The target is a predicted acyltransferase from Actinomycetes.

Target sequence: MPDPATMPDPAPVSGFEAAPVSPHGADGPVLRHAALAEIDPRTVYLLAMLRQDVFTLEQHATDADLDGRELEAGTTLLWLEVPGPLAARAGLAGEPVAQLRVLREADGTVRIGRVAVRADHRRAGYGRRLMQASLDHVTAALPGADVHIDAQAHLEQWYASMGFETVSGLFLEAGIEHVAMVRRARS

Starting binder sequence: MDEEDEDDDDEEMLDFFLEFFERLEGMSDEELRELAEELRDSEDPPAQILYYIVYLYLKQRLQ

In silico complex, binder last:
């Protein structure tokens, strides 16, 4: 883990702005995005718990979920939040129900990962909404950047429907079968 | 006959964490740095979450 006393201030990714509140009915989720340093610590806790619930407890991923990359300059977290009992207890307007992270790689590409939807909010299109918002975000901020994912193999067709193409055979990551996929930048 | 046991566990963990936040707000910069050093290299997931939170408090104070 980086030492906060010696780590430079995170540079914002140029052109990233908070998404406006989307009118998705009276009680639809609100899209948020931010660098880790800009997020309320109570929300950071809830984001980490969501990933632990999905990856560690439900899917039994064998690798540690928190690898320190959220602390890197250029990393953006995106999530959807709704009112709920945890938010009310923490004094927050919303609690996360879906999230992902967007990493900038040294070679100028982008990697999206840690895509998680809370079990009680699945099949409402939140994963697709969040992925599309993230792709739109990357296109606006980094228009020449290809987007890479290591997709769980059972989700390959779902990602393909959003413009990703498979570029590898099957491999194991954290004990789960994956394929590498890429969505190339528009020329 | 309800789902109170699961909701109570989540709320209890959140309450513990919110109390931890209150303690962090009362710590000196030196105390926070010492805590961050204790947490930084842990492979234990709860400790890694706490490290992120302590990191945020230090970054805010150093700005």
């Amino acid at each position: 883990m980086p030492d906060p006393a010696t780590m430079p201030d995170p540079a914002p990714v140029s052109g990233f702005e908070a998404a406006p509140v989307s009118p998705h009915g009276a009680d639809g989720p609100v899209l948020r995005h931010a660098a880790l340093a800009e997020i309320d610590p109570r929300t950071v806790y809830l984001l980490a718990m969501l990933r632990q619930d999905v990856f560690t407890l439900e899917q039994h991923a064998t690798d540690a979920d928190l690898d320190g990359r959220e602390l890197e300059a250029g990393t953006t977290l995106l999530w959807l939040e709704v009112p709920g009992p945890l938010a009310a207890r923490a004094g927050l307007a919303g609690e996360p129900v879906a999230q992902l992270r967007v990493l900038r790689e040294a070679d100028g590409t982008v990697r999206i990962g840690r895509v998680a939807v809370r079990a009680d909010h699945r099949r409402a299109g939140y994963g697709r909404r969040l992925m599309q918002a993230s792709l739109d975000h990357v296109t606006a901020a980094l228009p020449g950047a290809d987007v890479h994912i290591d997709a769980q193999a059972h989700l390959e067709q779902w990602y393909a429907s959003m413009g990703f193409e498979t570029v590898s055979g099957l491999f194991l990551e954290a004990g789960i079968e994956h394929v590498a996929m890429v969505r190339r930048a528009r020329s | 006959m309800d789902e109170e046991d699961e909701d109570d566990d989540d709320e209890e963990m959140l309450d513990f964490f919110l109390e931890f936040f209150e303690r962090l707000e009362g710590m000196s910069d030196e105390e926070l740095r010492e805590l961050a050093e204790e947490l930084r290299d842990s492979e234990d997931p709860p400790a890694q979450i706490l490290y992120y939170i302590v990191y945020l408090y230090l970054k805010q104070r150093l700005q």

Every structure and effect described here comes from computational prediction, and none from measurement.

## Phenylalanine at position 18

The complex between the target and the L18F variant is predicted to hold together far less tightly than that of the template (the best design so far, here the starting binder). Leu18, in the binder's first helix, rests against Arg42 and Ala90 of the target, whereas the variant has no reliably modelled position. A rigid aromatic ring may be too bulky for this space.

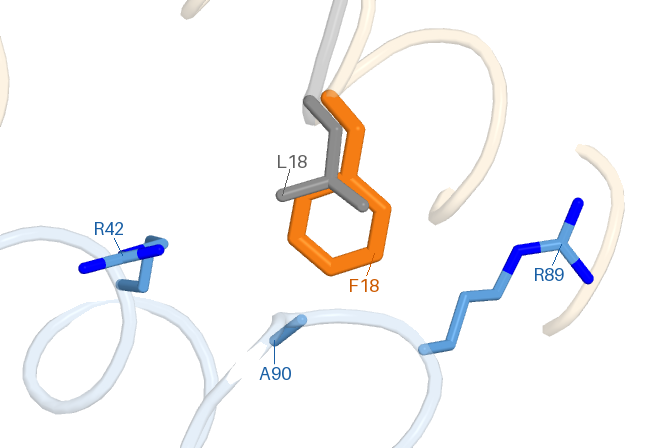
L18F beside target Arg42, Arg89 and Ala90, with the old side chain in gray, the new one in orange and target residues in blue. In every panel, a dashed line is a polar contact in that particular model; a bond that most other predictions lack is treated as absent in the text.

## Asparagine at position 51

Our model suggests that Y51N severely hinders recognition of the target. Tyr51, in the binder's third helix, lies against target Met1 and Pro4 and forms a hydrogen bond with the backbone of Pro2. With asparagine, no dependable complex emerges. The short amide probably lacks both the reach and the nonpolar surface of tyrosine.

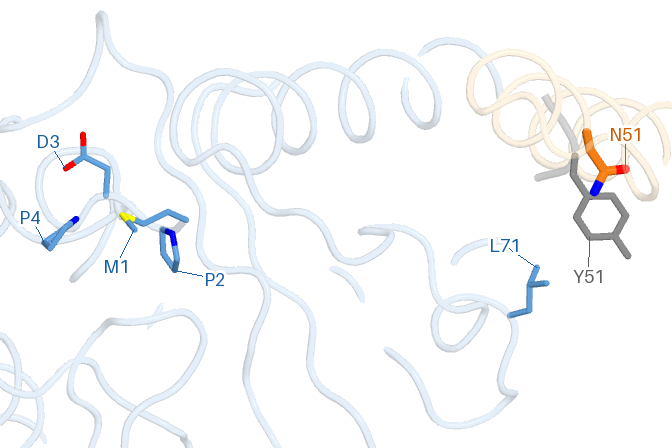
Y51N with target Met1, Pro2, Pro4 and Leu71.

## Aspartate at position 51

Carrying Y51D, the binder is predicted to be greatly impaired in binding relative to the template, and its placement becomes uncertain. Aspartate puts a small, charged group where the ring met target Met1 and Pro4. Since neutral asparagine also fares badly, loss of the tyrosine is a likelier cause than the charge itself.

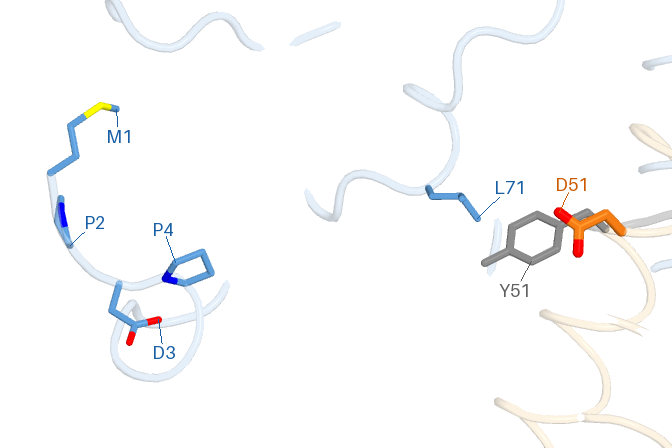
Y51D with target Met1, Pro2, Asp3 and Pro4.

## Phenylalanine at position 55

What Y55F does to predicted binding is leave it about as it is, so the template is retained. Tyr55, in the binder's third helix, touches target Pro4, Met7 and Leu71. Phe55 keeps only Leu71, and the neighboring binder residue Leu56 loses contact with target Val44. The hydroxyl and these lost contacts therefore appear to contribute little.

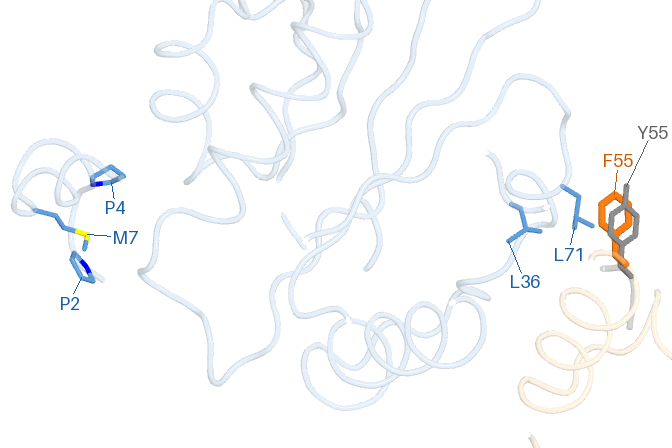
Y55F with target Pro4, Met7 and Leu71.

## Tryptophan at position 57

Introduced into the template, Y57W produces a large loss in predicted binding. Tyr57 of the binder's third helix has a single target partner, Pro41, and the tryptophan variant cannot be placed with confidence. The larger indole may fit poorly beside the proline, although one contact does little to explain so great an effect.

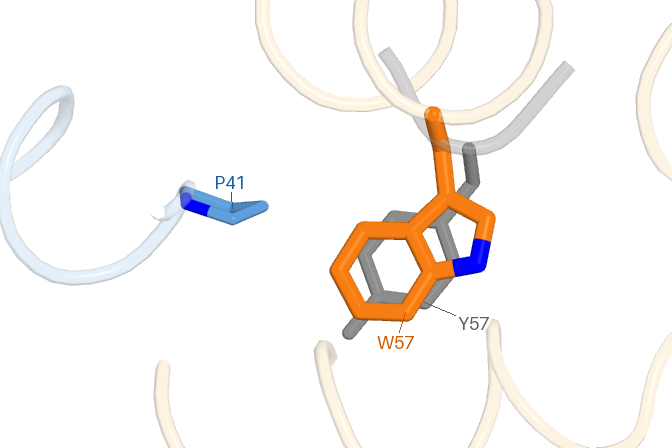
Y57W beside target Pro41.

## Phenylalanine at position 59

Binding after K59F is expected to be much worse than that of the template. Lys59, near the end of the binder's third helix, forms a salt bridge with target Asp9 and a hydrogen bond with the backbone of Met7. Phenylalanine can provide neither and would put a nonpolar ring in a polar setting, which may be why no convincing complex is obtained.

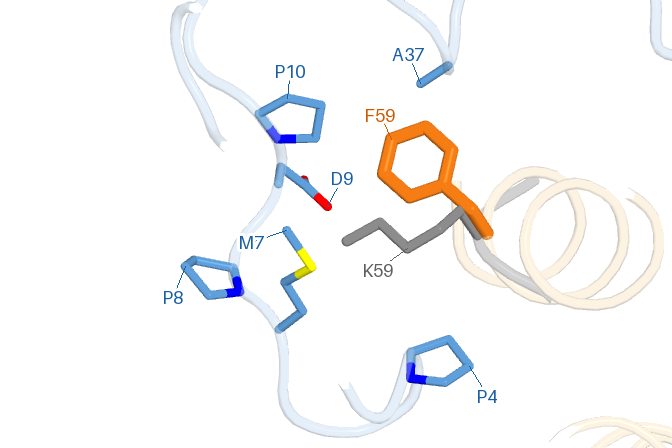
K59F, laid onto the template's pose, with target Met7, Pro8 and Asp9.

## Valine at position 51

The Y51V variant is predicted to form a much weaker complex than the template, with no well-defined arrangement. Valine is hydrophobic, but it cannot replace the hydrogen bond from binder Tyr51 to target Pro2, and it offers less surface to Met1 and Pro4. Polar, charged and nonpolar replacements all lose heavily here, suggesting that their shared shortcoming is the absence of a long aromatic side chain.

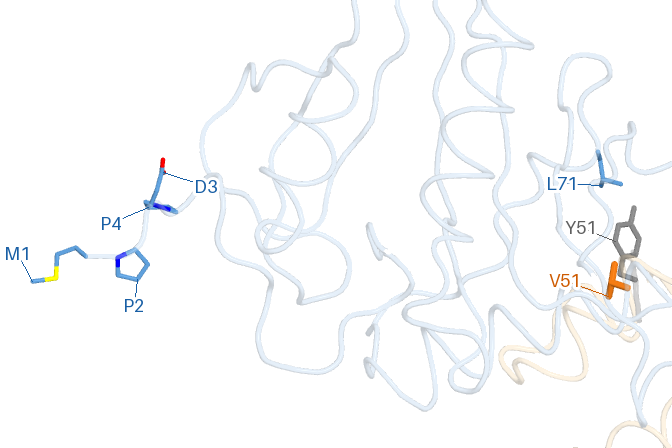
Y51V with target Met1, Pro2, Pro4 and Leu71.

## Methionine at position 14

Our model suggests that L14M hinders recognition of the target. Leu14, in the binder's first helix, nestles among target Tyr45, Leu46, Leu86 and Arg89, while the variant's position is left unresolved. Methionine preserves hydrophobicity and approximate volume, so the loss may reflect a preference for the compact, branched shape of leucine over a flexible chain.

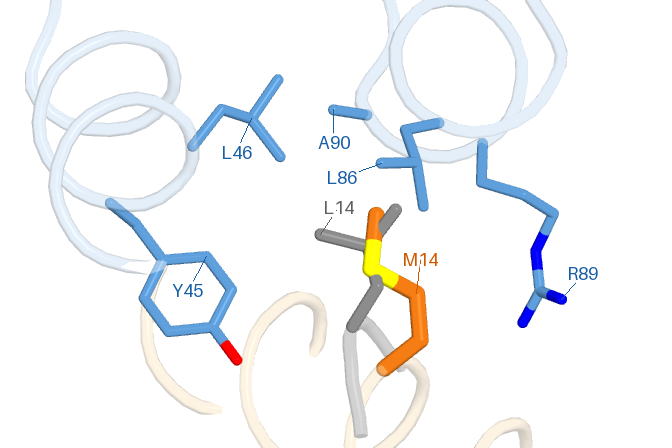
L14M among target Tyr45, Leu46, Leu86 and Arg89.

## Tyrosine at position 56

With L56Y, the binder is markedly impaired in predicted binding compared with the template. Leu56 projects from the binder's third helix into a nonpolar patch formed by target Leu36, Ala37, Pro41 and Val44. The variant yields no trustworthy complex, plausibly because this patch has too little room for a long ring with a polar tip.

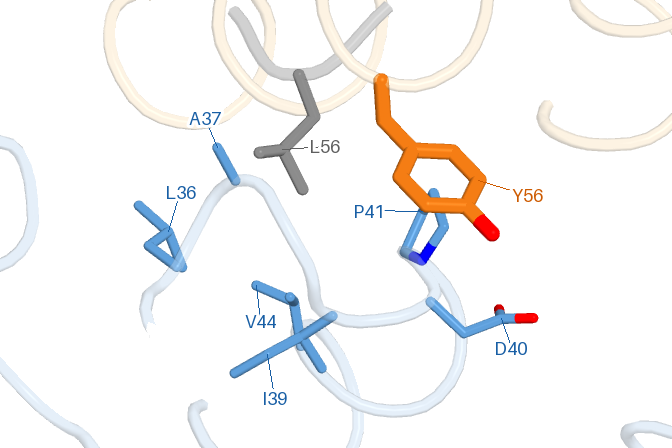
L56Y with target Leu36, Ala37, Pro41 and Val44.

## Histidine at position 52

The computed effect of Y52H is to weaken binding sharply, leaving the binder without a reliable placement. Tyr52, in the binder's third helix, contacts target Met1, Leu66, Gly68, Glu70 and Leu71, and forms hydrogen bonds with Glu70 and the Gly68 backbone. Histidine can also form hydrogen bonds, but it is probably too short to reach these partners and too polar to suit the leucines.

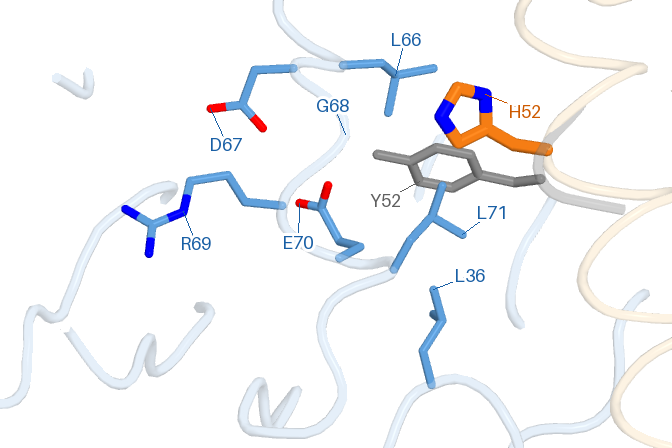
Y52H with target Leu66, Gly68, Glu70 and Leu71.

## Phenylalanine at position 52

Placed in the template, Y52F produces a predicted loss in binding, and the geometry of the complex is again uncertain. Phenylalanine retains a ring that could lie against target Leu66 and Leu71. Because only the hydroxyl is removed, the result points to the hydrogen bonds from binder Tyr52 to target Gly68 and Glu70 as a meaningful part of its contribution.

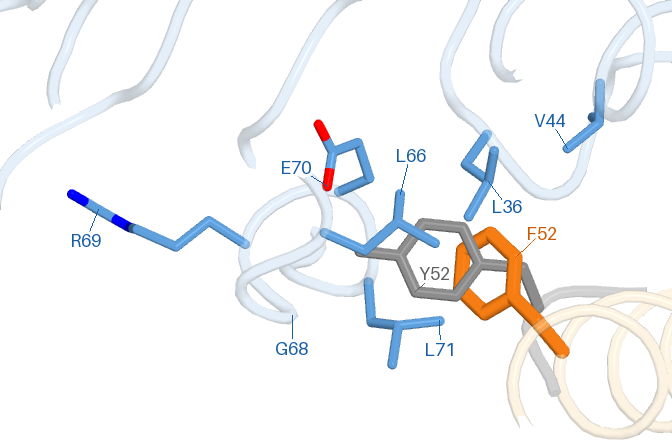
Y52F with target Leu66, Gly68, Glu70 and Leu71.

## Leucine at position 17

Modelled binding after F17L is far worse than that of the template. Phe17, in the binder's first helix, leans on target Tyr45, whereas the leucine variant settles into no clear binding mode. Two aromatic rings can share a broad contact surface, which a smaller aliphatic side chain may be unable to reproduce.

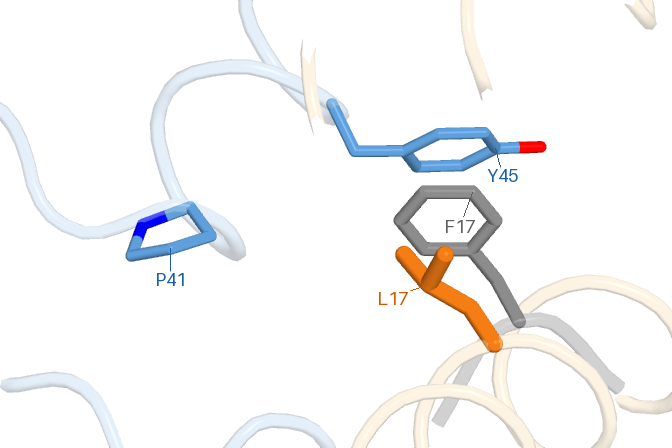
F17L beside target Pro41 and Tyr45.

## Methionine at position 52

The complex between the target and the Y52M variant is expected to be less tight than the template's, and its structure is in doubt. Methionine could offer nonpolar contact to target Leu66 and Leu71, but it cannot reproduce the hydrogen bonds to Gly68 and Glu70. Like phenylalanine, it costs less than histidine, consistent with a site that needs both a hydrophobic body and a well-placed polar tip.

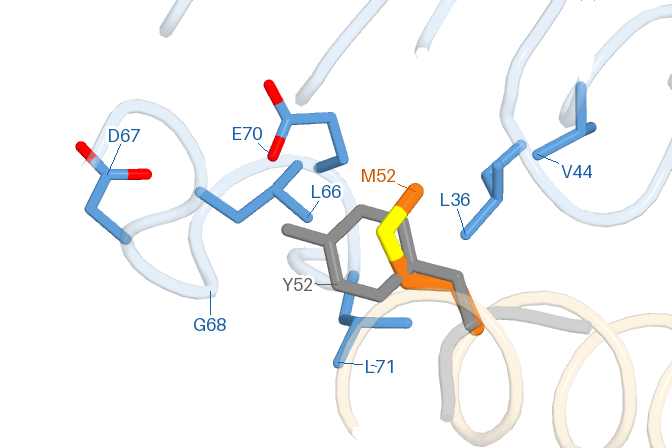
Y52M with target Leu66, Gly68, Glu70 and Leu71.

## Tyrosine at position 21

Our model suggests that F21Y greatly enhances recognition of the target, and this variant becomes the template. Phe21, in the binder's first helix, touches target Pro41 and Arg42, while Tyr21 keeps only Pro41. Other binder residues also change partners: Phe17 gains target Pro41 and Arg42, Leu14 trades Tyr45 for Ala90, and Tyr57 loses Pro41.

The new hydroxyl makes no evident hydrogen bond to the target, so its own contacts do not explain the gain. It may instead favor a slightly different seating of the first helix.

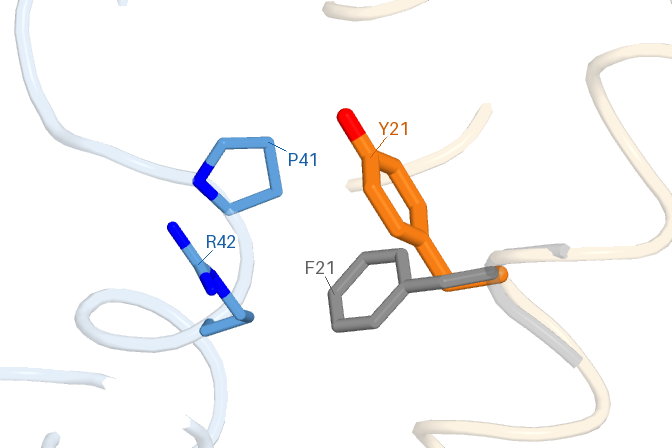
F21Y beside target Pro41 and Arg42.

## Valine at position 56

Carrying L56V, the binder is improved in predicted binding relative to the F21Y template, and F21Y/L56V is carried forward. In that template, binder Leu56 touches only target Leu36 and Ala37. Val56 keeps both and adds Pro41. Binder Gln60 also gains a hydrogen bond to the backbone of target Ile39, while binder Phe17 loses Pro41.

A shorter side chain may let the end of the third helix approach the target more closely. This reading agrees with the heavy loss seen earlier for bulky tyrosine at the same position.

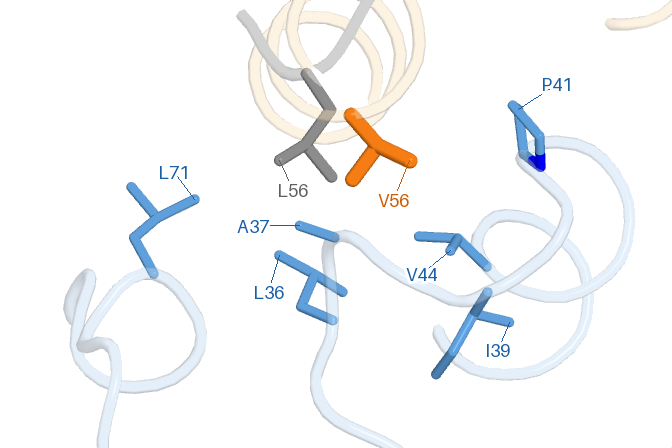
L56V with target Leu36, Ala37, Ile39 and Pro41.

## Alanine at position 14

What L14A does to predicted binding is weaken it drastically, and no credible complex remains. In the current template, binder Leu14 sits among target Leu46, Leu86, Arg89 and Ala90, and a lone methyl group would probably leave much of that space empty. Together with the milder loss for methionine on the earlier template, this suggests that both volume and shape matter here.

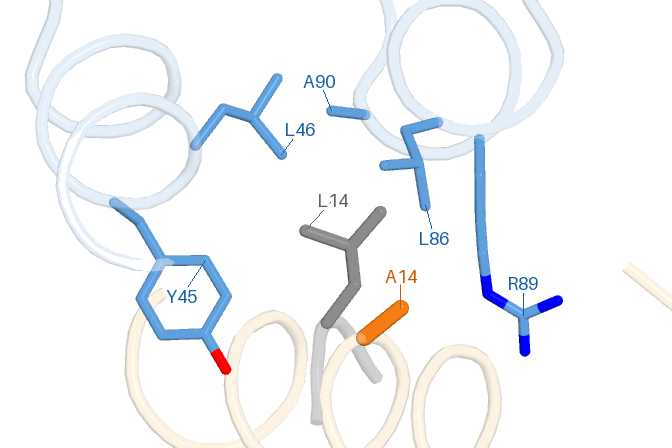
L14A among target Leu46, Leu86, Arg89 and Ala90.

## Aspartate at position 19

Introduced into the template, E19D produces essentially no net change in predicted binding and is not adopted. Neither glutamate nor aspartate at this position in the binder's first helix makes a persistent contact with the target, and the charge is conserved. Elsewhere, binder Val56 loses its contact with target Pro41, apparently at little cost.

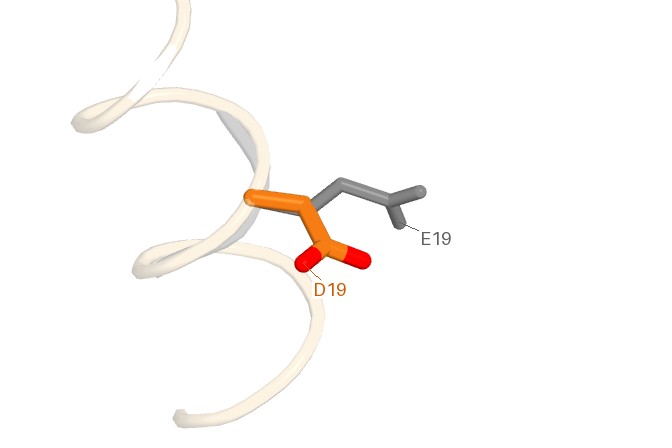
E19D, with no target residue close enough to be drawn.

## What the target favors in a binder

The best design overall is F21Y/L56V, which has a confidently modelled interface and is predicted to bind far better than the starting binder.

Final binder sequence: MDEEDEDDDDEEMLDFFLEFYERLEGMSDEELRELAEELRDSEDPPAQILYYIVYVYLKQRLQ

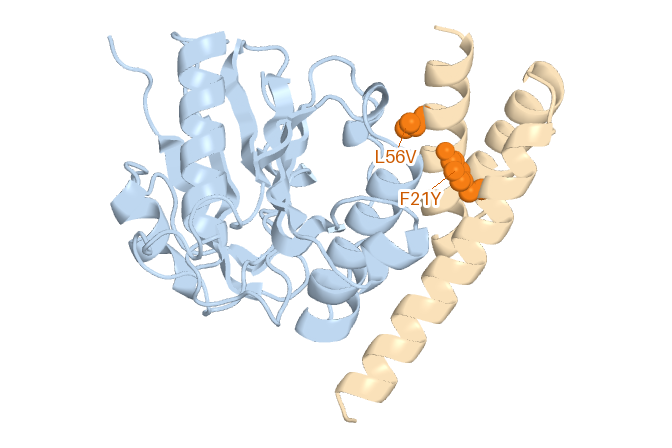
The final complex, with the target in pale blue, the binder in pale orange and the side chains that differ from the start as orange spheres.

The predictions favor a largely hydrophobic and aromatic interface carried by the binder's first and third helices. On the first, they favor leucine at position 14, against target Leu46, Leu86, Arg89 and Ala90, and leucine at 18, against Arg42 and Ala90. Aromatic residues suit positions 17 and 21: phenylalanine beside target Tyr45, and tyrosine beside Pro41 and Arg42, both of which it touches in the final model. Binder Glu11 and Asp15 form salt bridges with target Arg89, although neither was varied.

On the third helix, the predictions favor tyrosine at position 52, whose ring meets target Leu36, Leu66 and Leu71 and whose hydroxyl probably supplies the hydrogen bonds to Gly68 and Glu70. Position 56 is best served by a small nonpolar residue, valine, against target Leu36, Ala37 and Pro41, with binder Gln60 bonding to the nearby backbone of Ala37 and Ile39. Binder Ile49 and Ile53, also untested, add packing around target Tyr45. Tyr51, Tyr57 and Lys59 of the binder are preferred to every replacement tried. However, the final model no longer shows Tyr51 or Lys59 engaging the target's N-terminus, so explanations based on those contacts remain tentative.

Conservative changes appear tolerated at binder positions 19 and 55. The predictions argue against larger rings at 18, 56 and 57, smaller side chains at 14, 17 and 51, an aromatic residue in place of Lys59, and loss of the hydroxyl at 52.